# A Two-Helix Minibinder on an HPt Domain

A methionine near the start of the target's chain offered a binder a flexible, oily side chain to gather around, with a phenylalanine beside it and polar residues at its edges. The target was an HPt domain-containing protein from Reichenbachiella sp. 5M10, and the binder was a 69-residue minibinder. All structures were computed models, and every binding outcome was a prediction drawn from them, not a measurement.

Target sequence: MTSKPNMSNIQAMSRGNKTFEDALLTVVRQELPEEILVFEECIAHLRWMDAAECVHKIKHKISLLGMEEAFLRAEEYENQLKKGESFGEVEFRKLLDSMKTFLEL

Starting binder: SEEEELERKILKLARKMIRLNYRYLRIKKRGNGGDEEAVQEIRREFRKLVEEFNRLVKRLEELRRREEE

Here is the predicted structure of the unmutated complex.
Amino acid sequence: MTSKPNMSNIQAMSRGNKTFEDALLTVVRQELPEEILVFEECIAHLRWMDAAECVHKIKHKISLLGMEEAFLRAEEYENQLKKGESFGEVEFRKLLDSMKTFLEL
Amino acid sequence: SEEEELERKILKLARKMIRLNYRYLRIKKRGNGGDEEAVQEIRREFRKLVEEFNRLVKRLEELRRREEE
């Protein structure tokens, strides 16, 4: 199972149409940076429930980028945040870094 | 402009596709495959969005070609 960003799901959805692939990536490139900034702000102020909402939004991009294992791990982290716990933050930040690298952000 | 409007519409469709993909994956991942009607409805919506997307992209490409002339 893949835990790194990849194009397989986007390619399946777009059926190889390059313009379609570019539109999907454009949306992710536009939205992910702000979602990460809000996540960072929430974590810095210990607003765990608000951080969980950011993780929820980011999971849509994780799913789009075909990271099935990372999706499950993000879901676990989101649930921890909803309980007022911060376990899993380091792993989630590594995931965010890999997404930013893949998207050239 | 018409180009900016089309670009906005295309990105709005892409956002819908991302949300629809998430819904589809949640249904399939949970192993609750007994709801075949919901899965088929999602697939129909995917097809409609793809058709609309292709139409808008063709129009956008036509506009960009005219501006290069």

The binder's first helix ran from the target's Ala23 and Val27, past that methionine, Met13, to His60 and Phe71. Its second helix covered Met13, Thr19 and Phe20. Each candidate was made from the running best and compared with it.

## The second helix and the Met13 patch

After the edit of binder Glu36 to Gln, the predicted affinity was about the same. Neither side chain made steady contact with the target, so the lost charge had no evident partner. The starting design remained the running best.

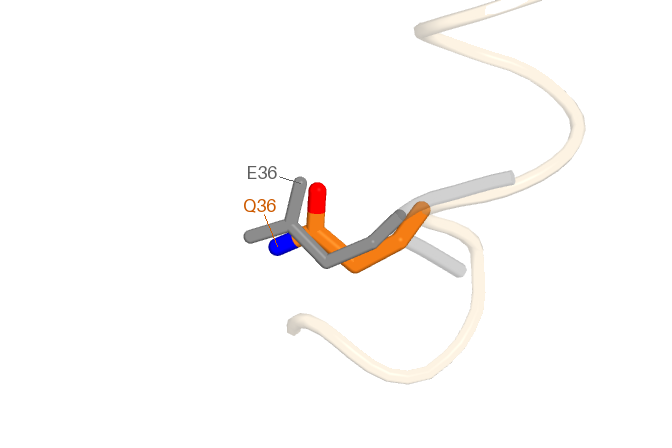
Glu36 to Gln, with the old side chain gray and the new one orange; target residues, blue in the close-ups, are too distant to appear here. Dashes in these pictures mark polar contacts in a single prediction; the text goes by what most predictions agree on, which may be fewer bonds.

The computed binding call for binder Val50 to Arg was a gain. Valine had only grazed the target's Met13 and Phe20, whereas arginine lay against Phe20 and the target's loop residue Arg15. Its longer reach probably added enough packing to outweigh the meeting of like charges. The edit was carried forward.

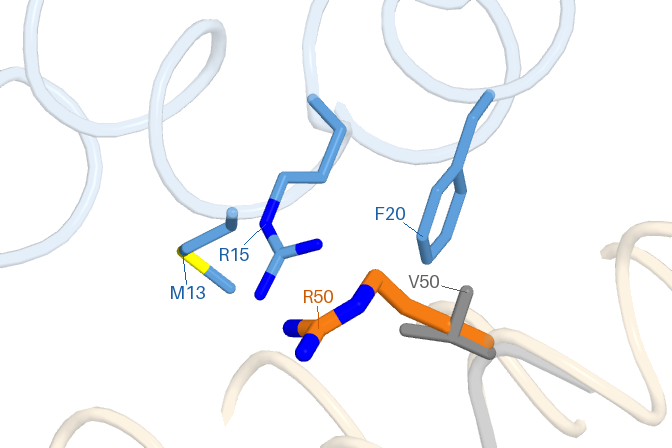
Val50 to Arg, with target Met13, Arg15 and Phe20.

## Along the first helix

With the edit of the binder's own Arg15 to Tyr in place, the target was predicted to be engaged less well than by the running best. Arginine had rested on the target's Val27, hydrogen-bonded to Gln30 and formed a salt bridge with Glu31. Tyrosine, in a different binding pose, met His60, Lys61 and Leu64 and hydrogen-bonded to Lys61. Arginine may have helped set the binder's position, and it was kept.

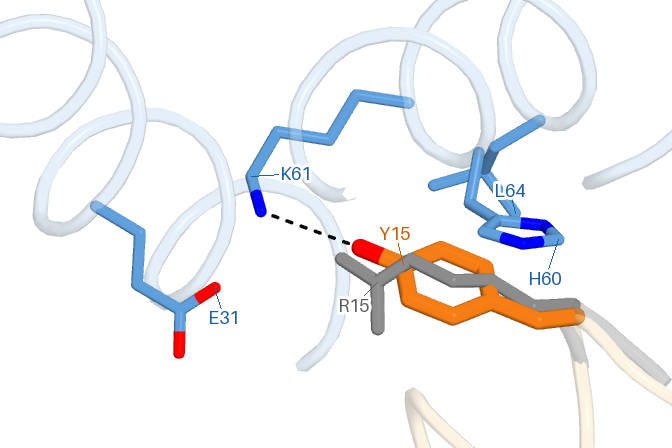
Arg15 to Tyr, with the old binder laid onto the new pose beside target Glu31, His60, Lys61 and Leu64.

The binder was next altered by changing Lys29 to Tyr, and its modelled grip stayed much as it was. Lysine had leaned on the target's Phe71. Tyrosine also reached Leu72 and Glu68, hydrogen-bonding to the latter, but the broader contact brought no clear benefit and was not retained.

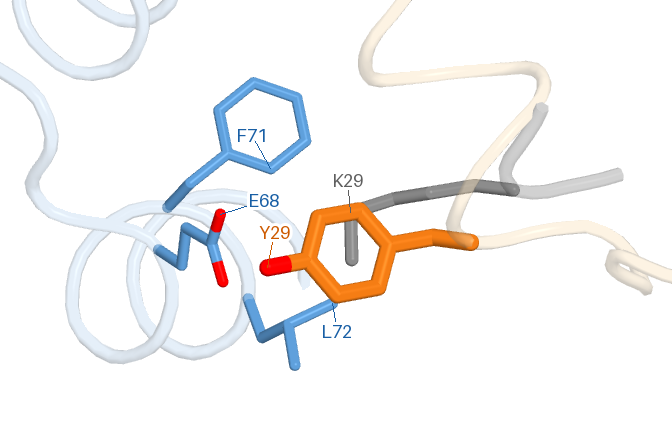
Lys29 to Tyr, with target Glu68, Phe71 and Leu72.

## Around Phe20, Asn17 and Ser63

After the edit of binder Phe53 to Trp, the predicted affinity was lower. Phenylalanine had covered the target's Thr19, Phe20 and Ala23. Tryptophan gave up Thr19 and reached Leu24, while binder Met17 lost its contact with Phe20. The larger ring may have crowded its neighbour, and the edit was dropped.

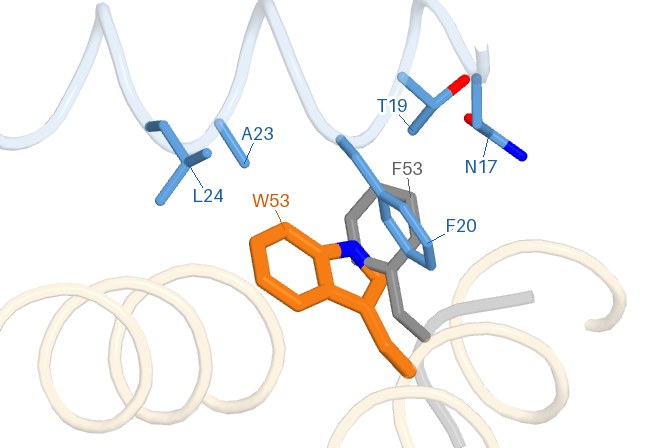
Phe53 to Trp, with target Thr19, Phe20, Ala23 and Leu24.

For binder Asn54 to Glu, the computed call was essentially no change. Asparagine had only brushed the target's Asn17, and glutamate found no steady partner. The running best stood.

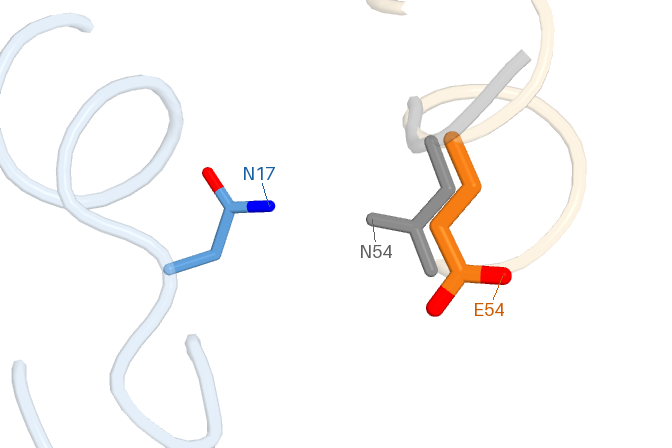
Asn54 to Glu, with target Asn17.

With binder Leu25 changed to Thr, the target was predicted to be engaged better than by the running best. Leucine had scarcely met the target's Ser63. Threonine hydrogen-bonded to it and packed against both Ser63 and Phe71, while binder Lys29 gained a salt bridge to Glu75. A small side chain bearing a hydroxyl and a methyl group plausibly suited this half-polar spot. This candidate became the running best.

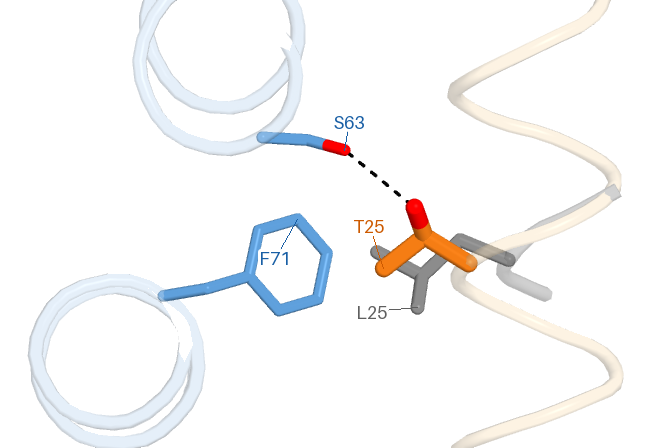
Leu25 to Thr, with target Ser63 and Phe71.

Changing binder Asn54 to His left the modelled grip about as it was. Histidine, like asparagine, only skimmed the target's Asn17, and it was not kept.

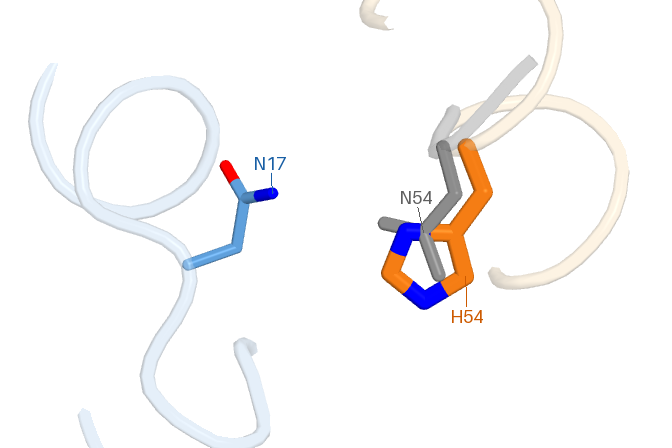
Asn54 to His, with target Asn17.

After the edit of binder Phe53 to Leu, the expected affinity was roughly unchanged. Leucine held on to the target's Phe20 but let go of Ala23. Taken with the tryptophan result, this suggested that the position tolerated a smaller hydrophobic side chain more readily than a larger one. Phenylalanine stayed.

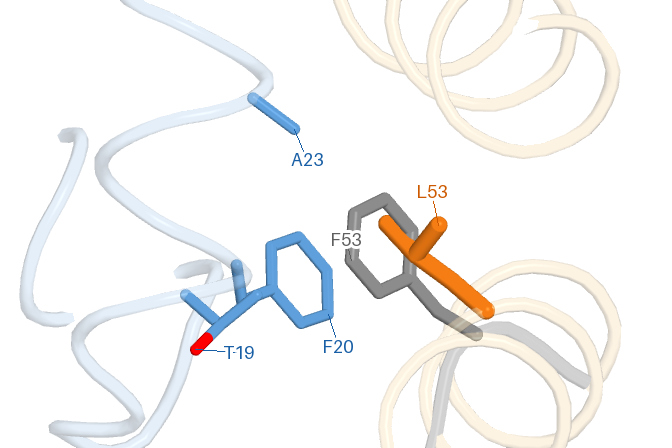
Phe53 to Leu, with target Thr19, Phe20 and Ala23.

## The Phe71 edge and the centre

The predicted call for binder Lys29 to Leu was no real change. Lysine had touched the target's Leu72 and paired with Glu75. Leucine lay against Glu68, Phe71 and Leu72 instead, and binder Lys28 formed a salt bridge with Glu68. These arrangements seemed interchangeable, and the edit was set aside.

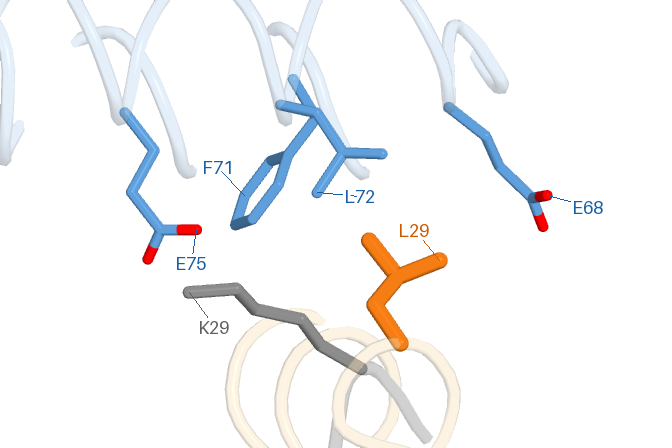
Lys29 to Leu, with target Glu68, Phe71, Leu72 and Glu75.

With the binder edits Met17 to Trp and Asn21 to Ala in place, the target was predicted to be engaged far worse than by the running best. Tryptophan kept methionine's contacts with the target's Met13 and Phe20 and added Leu24. Alanine still touched Met13 but could not make asparagine's hydrogen bonds to Asn9 and Ser63. Farther along, binder Thr25 lost Phe71, and Lys29 lost Leu72 and Glu75. Extra bulk at one position or a gap at the other might have unsettled the helix, but the effects could not be separated. Both edits were discarded.

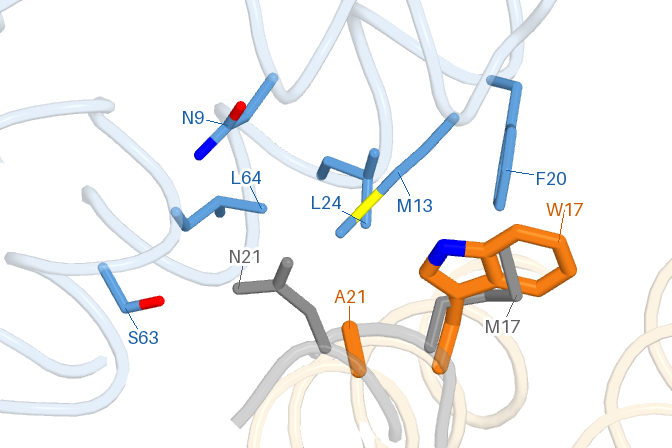
Met17 to Trp and Asn21 to Ala, with target Asn9, Met13, Phe20, Leu24, Ser63 and Leu64.

## The margins by Thr19 and Glu75

The binder was altered by changing Glu61 to Asn, and its modelled grip was about the same. Glutamate had been at the very limit of contact with the target's Thr19, and the shorter asparagine made no steady contact. The running best was unchanged.

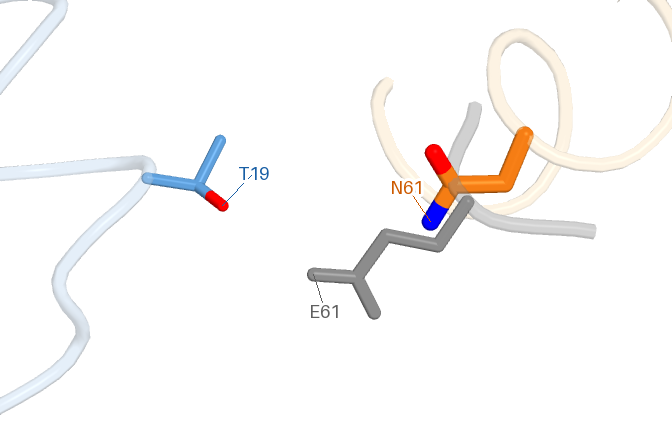
Glu61 to Asn, with target Thr19.

After the edit of binder Arg26 to Asp, the predicted affinity was again similar. Arginine had rested on the target's Phe71 and paired with Glu75, whereas aspartate hydrogen-bonded to His60. Among other shifts, binder Arg19 gained a salt bridge to Glu31, and binder Asn21 lost its hydrogen bonds. The gains and losses apparently balanced, and the charge reversal was not adopted.

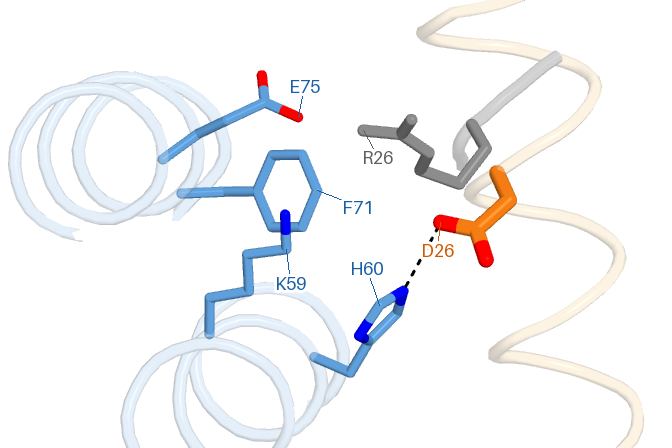
Arg26 to Asp, with target Lys59, His60, Phe71 and Glu75.

## The Leu64 surface and its borders

The computed call for binder Ile18 to Val together with Asn21 to Gln was a large loss. Isoleucine had spanned the target's Leu24, Val27, His60 and Leu64, but valine reached only His60 and Leu64. Glutamine touched Asn9 and Met13 without asparagine's hydrogen bonds. Thinner packing across the target's helices was a plausible cause, although neither edit was tried alone. Neither was kept.

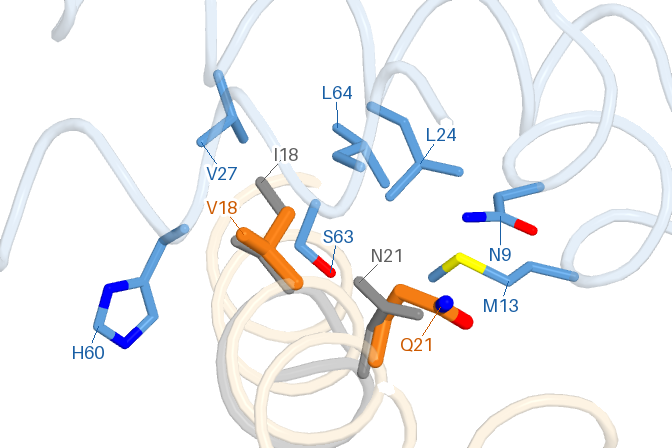
Ile18 to Val and Asn21 to Gln, with target Asn9, Met13, Leu24, Val27, His60, Ser63 and Leu64.

With binder Lys28 changed to Tyr, the target was predicted to be engaged about as well as by the running best. Neither residue held a steady contact. The neighbouring Lys29 lost the target's Leu72 and Glu75 at no evident cost, and the edit was left behind.

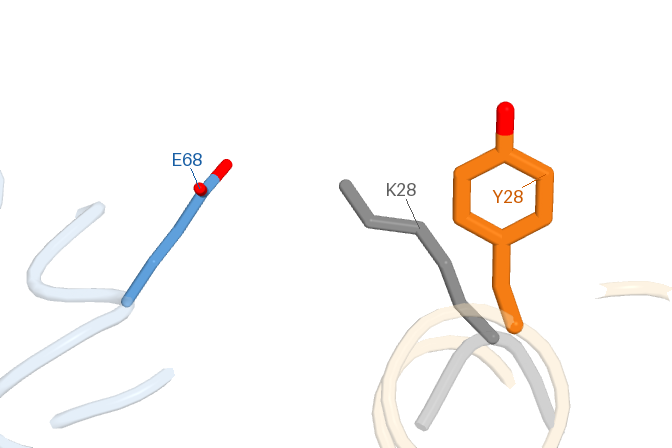
Lys28 to Tyr, with target Glu68.

The binder was altered by changing Asn21 to Leu and Lys29 to Leu, which kept its modelled grip near that of the running best. Leu21 traded the hydrogen bonds for packing against the target's Asn9, Met13 and Leu64, and Leu29 repeated its earlier contacts. Since Lys29 to Leu alone had been neutral, leucine appeared acceptable at position 21. Missing hydrogen bonds were therefore unlikely to explain the two large predicted losses by themselves. The running best stood.

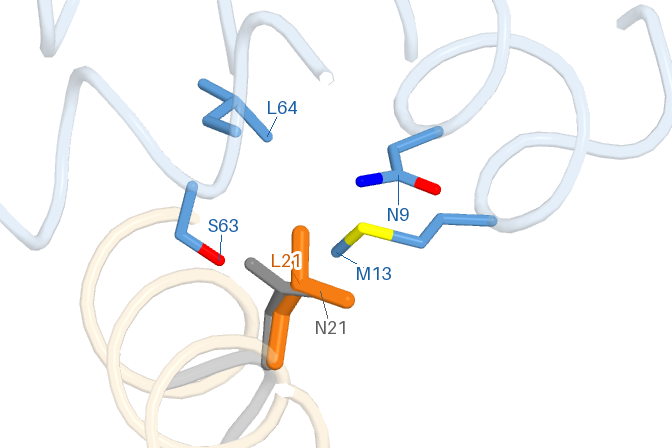
Asn21 to Leu, with target Asn9, Met13, Ser63 and Leu64.

## The His60 face and the Asn17 loop

After the binder edits Tyr22 to Phe and Val57 to Gln, the predicted affinity was higher. Phenylalanine kept tyrosine's contacts with the target's His56, Lys59, His60 and Phe71, so the hydroxyl seemed dispensable. Glutamine preserved valine's packing on Thr19 and added hydrogen bonds to Asn17 and Thr19. Binder Arg50 also reached Ser14, while Phe53 lost Ala23. The new bonds offered a reasonable explanation, but the gain could be credited only to the pair. Both edits were carried forward.

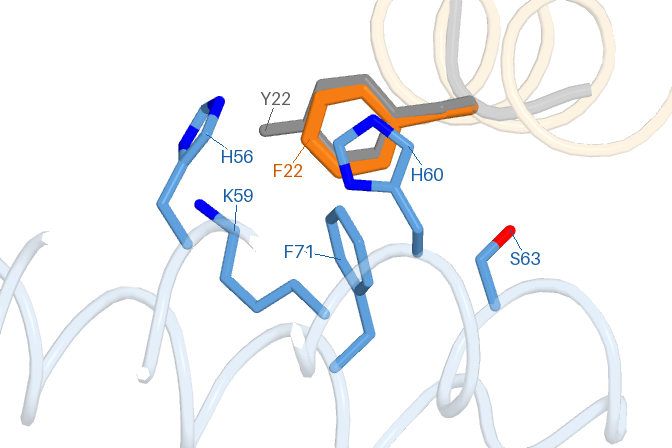
Tyr22 to Phe, with target His56, Lys59, His60, Ser63 and Phe71.

## The interface as a whole

The best design combined Val50 to Arg, Leu25 to Thr, Tyr22 to Phe and Val57 to Gln. It was predicted to bind far better than the starting design, with a confidently modelled interface.

Final binder: SEEEELERKILKLARKMIRLNFRYTRIKKRGNGGDEEAVQEIRREFRKLREEFNRLQKRLEELRRREEE

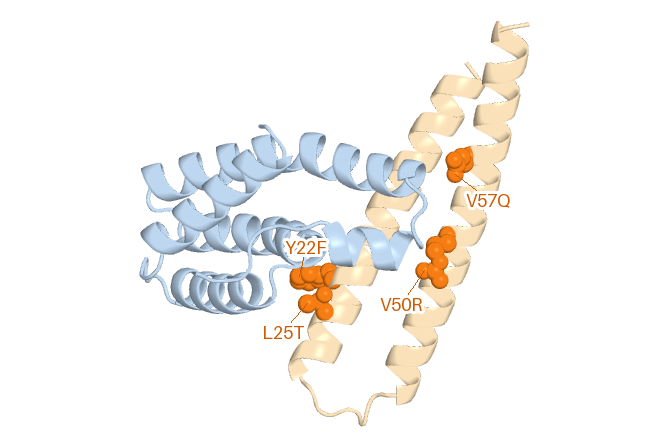
The final complex, with the target pale blue, the binder pale orange and the side chains that differ from the start as orange spheres.

The predictions favored a hydrophobic core with closely fitted polar borders. Binder Leu11 and Ala14 sat by the target's Ala23, Met17 and Phe46 met Met13, and Ile18 bridged Leu24, Val27, His60 and Leu64. An aromatic ring at binder position 22 covered the His60 face, and phenylalanine or leucine at 53 suited Phe20. Position 21 accepted asparagine or, apparently, leucine.

At the borders, the models favored a small hydroxyl-bearing residue at binder position 25 for the target's Ser63, and a long arginine at 50, which finally lay on Phe20 and hydrogen-bonded to the Met13 backbone. Glutamine at 57, tested only alongside Phe22, bonded to Asn17 and Thr19. Arginine was preferred to tyrosine at binder position 15, although only its Val27 contact remained in the final model.

The predictions argued against tryptophan at 53 and against pairing Trp17 with Ala21 or Val18 with Gln21. The edits tried at binder positions 26, 28, 29, 36, 54 and 61 made little computed difference, even when they added contacts.